Target, pirin from Methanosarcina: MEITTIVLEGEITHEDNMGNRGVLGKEEVQCITTGRGIEHSEFNRGKEPLRFYQIWISPYKNNLEPAYSKKKFEPSGWKNRLLPLASGQGFEDALKINADVTIYRASLEKENKLHFNSKEGRFVFIYISNGELSVNGQSLRQGDQARFDEEETIHLETATSAELVLIDIPVNQVNI

Starting minibinder: MEVRKRKESEIDEDAAVQPLRIQIAKDKDGKDYVLDFAYTVKPGAKVVESVDEDGNITVELFG

Structure prediction before any mutation:
């Protein structure tokens, strides 16, 4: 499994059965290649609620070597833009994952607009992690999802503010 | 575009860990390809995840 973890609020204290340990904050993204299998934990050792988003993706092939990577991203890098955090599609500044998938983050301020061009052969999934987001004219709020299985332009805007995760997935390898 | 609204009936606000499992995509054989979890974890609580060699996922919640 390829596992990407994004902290939305608070901090994770993480530990695995390979002896890896550390703290993951909201500016950090962690990628794990489990290979043959692992056990790991996310512990809230803080005084505030921990909110995190974790994406599990089947890799290109089985029996990859276990790997761990972490990168700190600046909030200005995803302010009013879709920033690739983790990808198997060759984004230079993203963490590498062993799947034909790209995971983006964005925060969107009032009066700002974004678009994403969903290409032929892709499935796009959007999760609203905070605030209110208009997606192709339909209003969504925290915890809501939008899903796209056709080639189209996806228009994002907000009357207030929003945070979101966007996942770009190959449709020819999936049942939607 | 398909929209899915958050279901309030799937949330136990009193729980120390509030997992929200989202199945995003399956492969052509109907196996999970992309799974997503949105977690809220109170102070002092934890999540333990394991995956075996076959890709079977186990999640345990401690609070």
């Amino acid at each position: 499994m390829e596992i990407t973890t994004i902290v939305l609020e608070g901090e994770i204290t993480h530990e695995d059965n390979m002896g890896n340990r550390g703290v993951l904050g909201k500016e950090e993204v962690q990628c794990i290649t489990t290979g043959r299998g692992i056990e790991h934990s996310e512990f809230n050792r803080g005084k505030e609620p921990l909110r995190f988003y974790q994406i599990w993706i089947s890799p290109y092939k089985n029996n990859l070597e276990p790997a761990y990577s972490k990168k700190k991203f600046e909030p200005s890098g995803w302010k009013n833009r879709l920033l690739p955090l983790a990808s198997g599609q060759g984004f230079e500044d993203a963490l590498k994952i062993n799947a034909d998938v790209t995971i983006y983050r964005a925060s969107l301020e009032k009066e700002n607009k974004l678009h994403f061009n969903s290409k032929e052969g892709r499935f796009v999934f959007i999760y609203i992690s905070n605030g209110e987001l208009s997606v192709n004219g339909q209003s969504l709020r925290q915890g809501d999802q939008a899903r796209f299985d056709e080639e189209e332009t996806i228009h994002l805007e907000t009357a207030t503010s929003a945070e979101l995760v966007l996942i770009d997935i190959p449709v020819n390898q999936v049942n939607i | 575009m398909e929209v899915r609204k958050r279901k309030e009936s799937e949330i136990d606000e009193d729980a120390a860990v509030q997992p929200l499992r989202i199945q995003i995509a399956k492969d052509k054989d109907g196996k999970d390809y992309v799974l997503d979890f949105a977690y809220t974890v109170k102070p002092g609580a934890k999540v333990v995840e394991s995956v075996d060699e076959d890709g079977n996922i186990t999640v345990e919640l401690f609070g």

All structures and outcomes here were computed, not measured in an assay.

## Step 1: Glu8

Summary for Glu8→Lys: a predicted improvement. This binder loop position made no steady contact with the target before or after. Elsewhere, binder Val51 gained contact with target Ile38, and binder Glu60 no longer sat near the like-charged target Glu39, so any benefit was probably indirect. Lys8 entered the baseline.

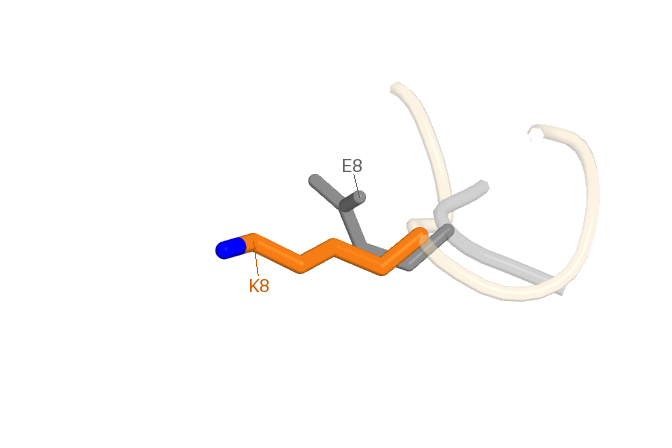
Glu8→Lys, with the old side chain gray and the new one orange; target residues, blue in other close-ups, are too distant to appear. The close-ups each come from a single predicted structure, whose polar contacts are dashed; the text follows the consensus of the predictions, so the two can differ.

## Step 2: Lys5

With Lys5→Arg, the binder was predicted to hold the target less firmly. Both loop residues formed a salt bridge with target Asp144 and a hydrogen bond to the Ser139 backbone. Arginine also rested against Asp144, while binder Val51 lost its packing against target Ile38. The local contacts did not explain the setback, and Lys5 stayed.

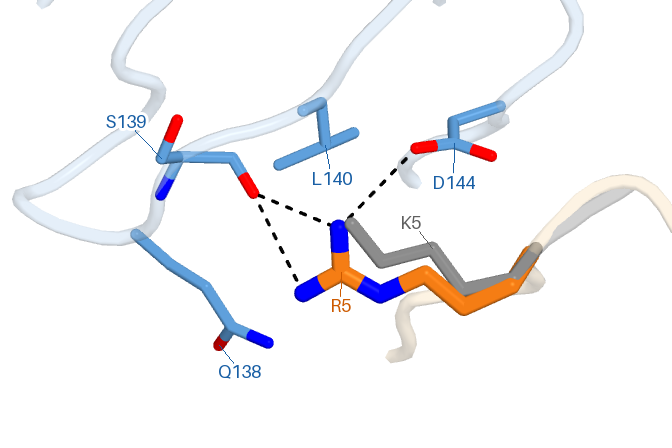
Lys5→Arg beside target Gln138, Ser139, Leu140 and Asp144.

## Step 3: Tyr33

Modelled binding with Tyr33→Met worsened. In the binder's third strand, tyrosine had lain against target Ser58, Ile169 and Pro170. Methionine kept the backbone hydrogen bond with Ser58 but packed only against Pro170, suggesting that a flexible chain covered this largely nonpolar patch less well than a ring. Tyr33 stayed.

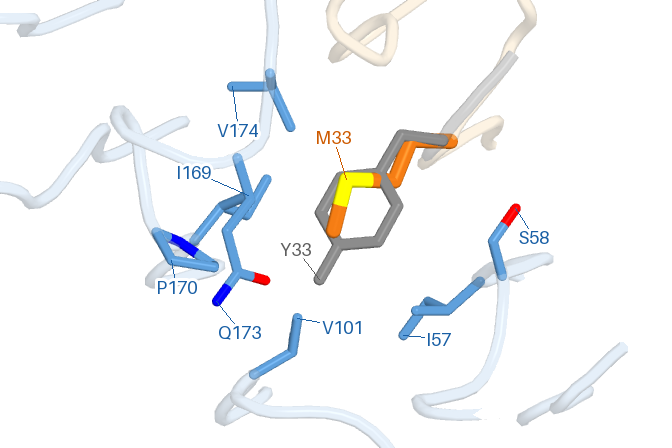
Tyr33→Met near target Ile57, Ser58, Ile169 and Pro170.

## Step 4: Val41

Applied to the baseline, Val41→Met disfavored predicted binding. This third-strand position kept its backbone bonds to target Asn44 and Leu50, but its packing shifted from Asn44 and Leu50 to Leu50 and Phe52. Binder Asp36 also lost its hydrogen bond to target Tyr53. Compact, strand-favoring valine may have fitted better, and it was retained.

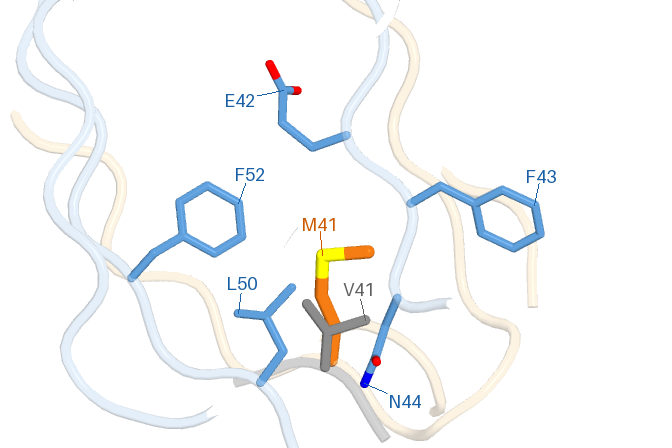
Val41→Met among target Asn44, Leu50 and Phe52.

## Step 5: Arg6, Asp27, Pro43 and Ala45

Arg6→Asn/Asp27→Leu/Pro43→Gly/Ala45→Leu rendered the binder far weaker in the prediction. In the baseline's loops, Arg6 had met target Gly143 and Asp144, Asp27 had grazed Gln173, and Pro43 had rested on Lys47 and Glu48. Binder Ala45, in the fourth strand, had paired with the backbone of target Asn44. The variant could not be placed reliably on the target, and no single replacement could be blamed. All were dropped.

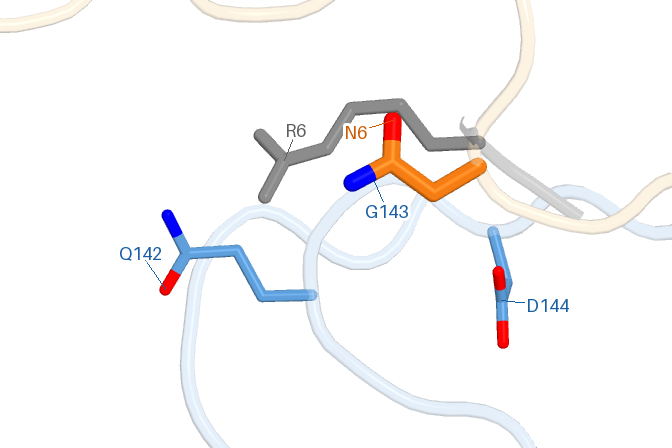
Arg6→Asn with target Gln142, Gly143 and Asp144.

## Step 6: Lys5, Gln23, Tyr33 and Asp36

Summary for Lys5→Arg/Gln23→Pro/Tyr33→Phe/Asp36→Arg: a predicted setback. Binder Arg5 preserved the salt bridge to target Asp144, and Phe33 still covered Ile169 and Pro170. Second-strand Pro23 lost glutamine's backbone bond to target Arg147. Third-strand Arg36 gave up a hydrogen bond to target Tyr53 and lay against Tyr53, Phe125 and Tyr127. Arg5 had already been unfavorable alone, but the others' contributions were unresolved. The baseline stood.

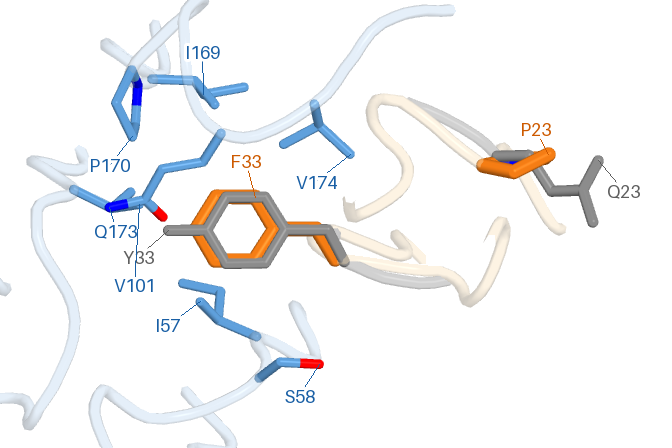
Tyr33→Phe and Gln23→Pro, with target Ile57, Ser58, Val101, Ile169 and Pro170.

## Step 7: Gly44

With Gly44→Ala, the binder was expected to hold the target far less firmly. Glycine had opened the fourth strand, bonding backbone to backbone with target Asn44. One added methyl group left no trustworthy bound arrangement. The position may need a backbone conformation that only glycine adopts easily, or may lack room for a side chain. Gly44 stayed.

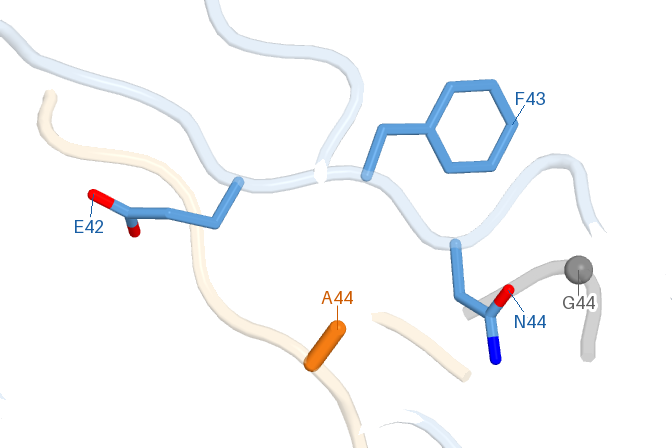
Gly44→Ala laid onto the earlier design's pose, beside target Glu42, Phe43 and Asn44.

## Step 8: Glu2, Lys26, Lys42 and Glu49

Computed binding with Glu2→Tyr/Lys26→Pro/Lys42→Met/Glu49→Asp worsened sharply. Binder Tyr2 and Asp49 kept their strand pairing with target Arg147 and His40, respectively, and Asp49 remained near the like-charged target Glu42. Loop residue Met42 reached target Pro49, while Pro26 lost lysine's faint contacts. Binder Asp32 and Tyr33 both lost backbone bonds to target Ser58. Proline may have distorted the second strand and its neighbor, though it was not tested alone. The set was discarded.

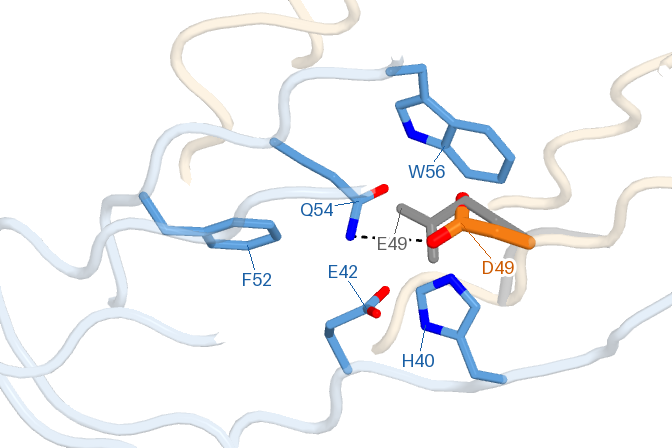
Glu49→Asp near target His40, Glu42, Gln54 and Trp56.

## Step 9: Asp36

Applied to the baseline, Asp36→Leu favored predicted binding. Aspartate had touched target Tyr53 and Ile55 and hydrogen-bonded to Tyr53; leucine kept only the Ile55 contact. Binder Ile22 also gained contact with target Gln145, and Ile24 a backbone bond to Arg147. Removing a charge from these largely hydrophobic surroundings plausibly outweighed the lost hydrogen bond. Leu36 was carried forward.

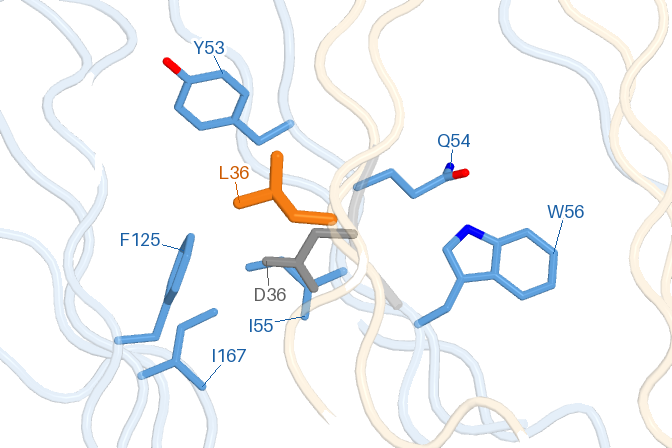
Asp36→Leu among target Tyr53, Ile55, Phe125 and Ile167.

## Step 10: Ala38

Ala38→Glu left the binder about as potent as before in the prediction. Third-strand alanine had touched only target Tyr53, and glutamate added a salt bridge to Arg51 and a hydrogen bond to Tyr127. The cost of stripping water from a carboxylate may have offset these gains, as may losses elsewhere, including the contact of binder Tyr33 with target Ile57. The baseline kept Ala38.

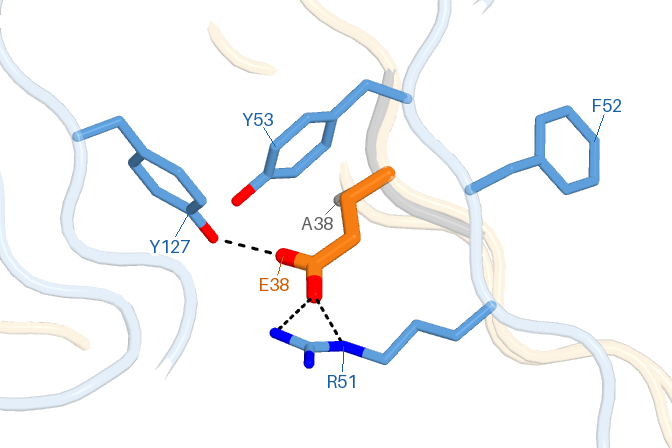
Ala38→Glu with target Arg51, Phe52, Tyr53 and Tyr127.

## Step 11: Asp27, Tyr33, Val41 and Pro43

Summary for Asp27→Gln/Tyr33→Val/Val41→Met/Pro43→Gln: a computed setback. Binder Val33 kept backbone bonding to target Ser58 but lost all the ring's packing, and Met41 repeated its shift toward target Phe52. Gln43 traded contacts with target Lys47 and Glu48 for a hydrogen bond to the Gly46 backbone, while position 27 remained peripheral. Earlier steps made positions 33 and 41 plausible causes. Nothing was kept.

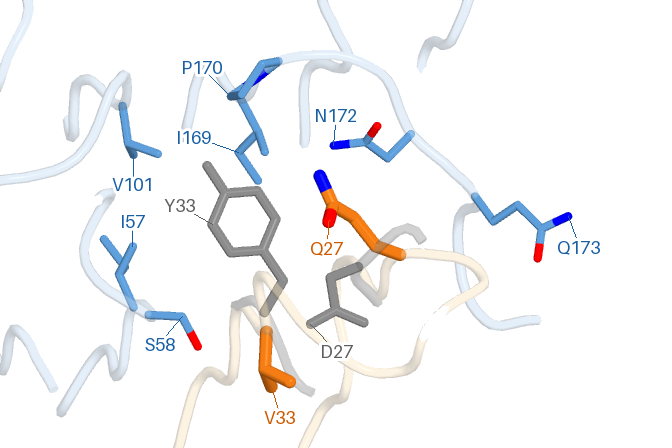
Tyr33→Val and Asp27→Gln, with target Ser58, Ile169, Pro170 and Gln173.

## Step 12: Pro19, Gln23, Ala38 and Gly55

With Pro19→Phe/Gln23→Pro/Ala38→Glu/Gly55→Phe, the modelled binder held the target more firmly. In the fifth strand, Phe55 lay against target Met1 and Pro59, where glycine had only brushed Met1. Binder Glu38 again engaged target Arg51 and Tyr127, and Tyr127 gained contacts with binder Arg6 and Leu36. Pro23 kept the backbone bond to target Arg147, and Phe19 found no steady partner. The new nonpolar contact may have helped, but only Glu38 had been tested alone, with a neutral result. All four joined the baseline.

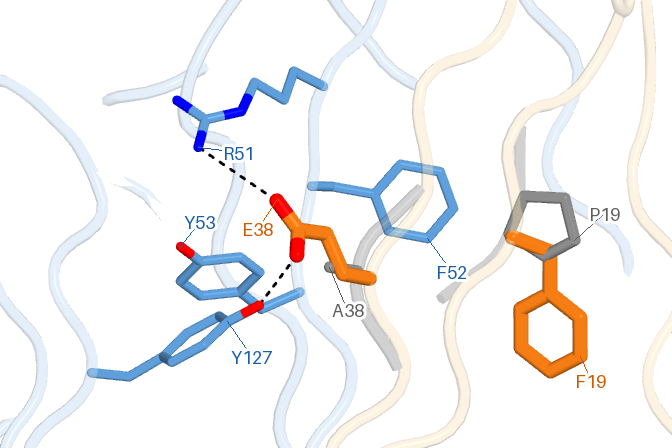
Ala38→Glu and Pro19→Phe, with target Arg51, Tyr53 and Tyr127.

## Step 13: Glu49

Predicted binding with Glu49→Tyr worsened. The fourth-strand glutamate had hydrogen-bonded to target Gln54, despite lying near the negative Glu42. Tyrosine bonded to Glu42 instead and spread across target Ile3, His40, Gln54 and Trp56. These broader contacts did not explain the decline, though the lost Gln54 bond or the ring's bulk may have mattered. Glu49 stayed.

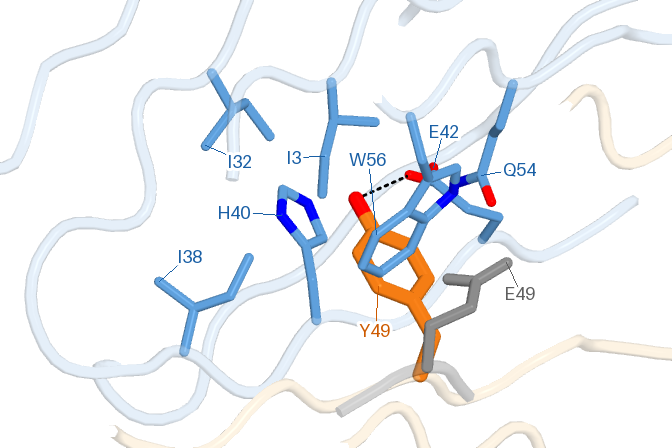
Glu49→Tyr among target Ile3, His40, Glu42, Gln54 and Trp56.

## Step 14: Tyr33, Glu38, Val41 and Phe55

Applied to the baseline, Tyr33→Phe/Glu38→Ala/Val41→Met/Phe55→Asn disfavored computed binding. Binder Phe33 preserved the ring's contacts, but Ala38 lost the links to target Arg51 and Tyr127, and Asn55 no longer reached target Pro59. Met41, already unfavorable alone, again leaned toward target Phe52. The loss could not be assigned to one replacement, and the baseline stood.

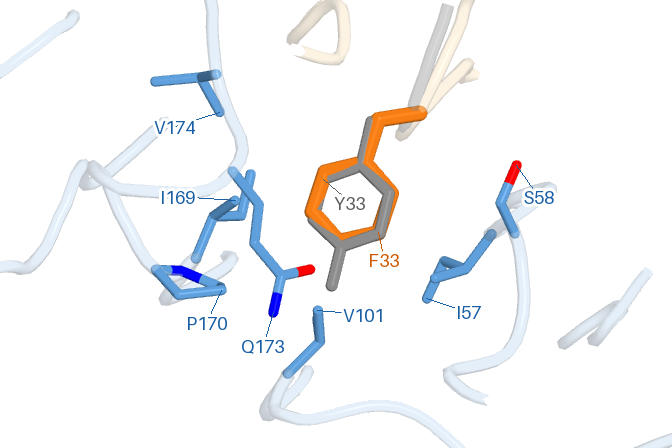
Tyr33→Phe near target Ile57, Ser58, Ile169, Pro170 and Gln173.

## Step 15: Ala25, Leu35, Phe37 and Val51

Ala25→Leu/Leu35→Val/Phe37→Ala/Val51→Asp rendered the binder neither clearly stronger nor weaker in the prediction. Second-strand Leu25 reached target Phe123 and Ile169. Third-strand Val35 and Ala37 kept their backbone pairing, and both touched target Trp56. Fourth-strand Asp51 lost contact with Trp56 but hydrogen-bonded to target Thr34 and the Ile38 backbone. Gains and losses may have cancelled, and none of these was adopted.

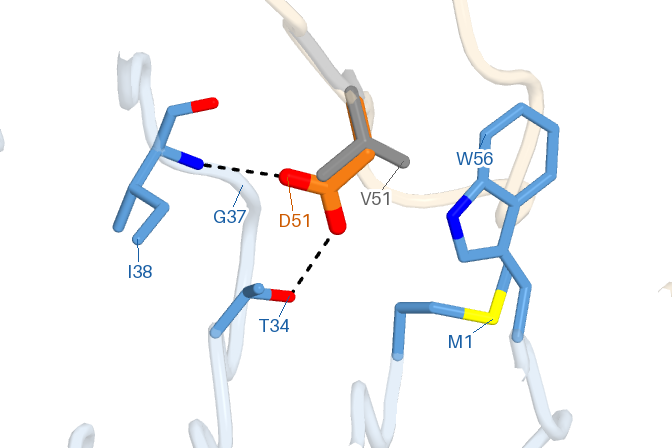
Val51→Asp beside target Thr34, Gly37, Ile38 and Trp56.

## Step 16: Tyr33

Summary for Tyr33→Glu: a predicted setback. The backbone bond to target Ser58 survived, but the side chain left Ile57, Ser58, Ile169 and Pro170 for Gln173. A carboxylate was probably a poor match for the nonpolar surface that the ring had covered. Tyr33 stayed.

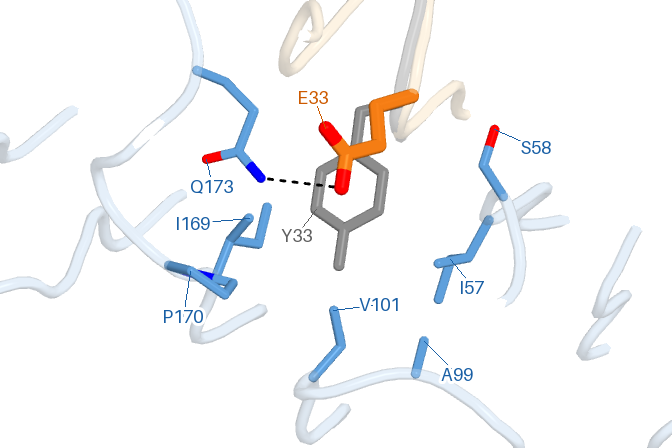
Tyr33→Glu with target Ile57, Ser58, Ile169, Pro170 and Gln173.

## The resulting design

The best design came from step 12 and was predicted to bind far better than the start, with a confidently modelled interface. It carried Glu8→Lys/Pro19→Phe/Gln23→Pro/Asp36→Leu/Ala38→Glu/Gly55→Phe.

Final sequence: MEVRKRKKSEIDEDAAVQFLRIPIAKDKDGKDYVLLFEYTVKPGAKVVESVDEDFNITVELFG

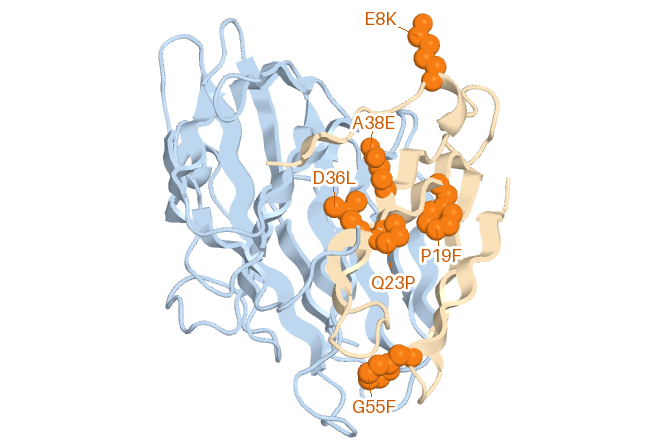
The final complex, with the target pale blue, the binder pale orange and the side chains that differ from the start as orange spheres.

## What the predictions favored

The predictions favored a binder that paired its strands with the target's backbone. Binder residues 2 and 4 paired with target Arg147 and Gln145, residues 33 to 41 ran along target Ser58 to Leu50, and residues 44 to 53 along target Asn44 to Arg36.

On that frame, they favored an aromatic ring at binder position 33, hydrophobic leucine at 36, compact valine at 41 and glycine at 44. Lysine was preferred to arginine at 5 and to glutamate at 8, for reasons the contacts left unclear. Glu38 facing target Arg51 and Phe55 against target Met1 and Pro59 were favorable as part of a group, with no individual benefit established.

The replacements to avoid, on these predictions, were alanine at 44 above all, then methionine or glutamate at 33, methionine at 41 and tyrosine at 49. Extra contacts alone did not ensure better predicted binding.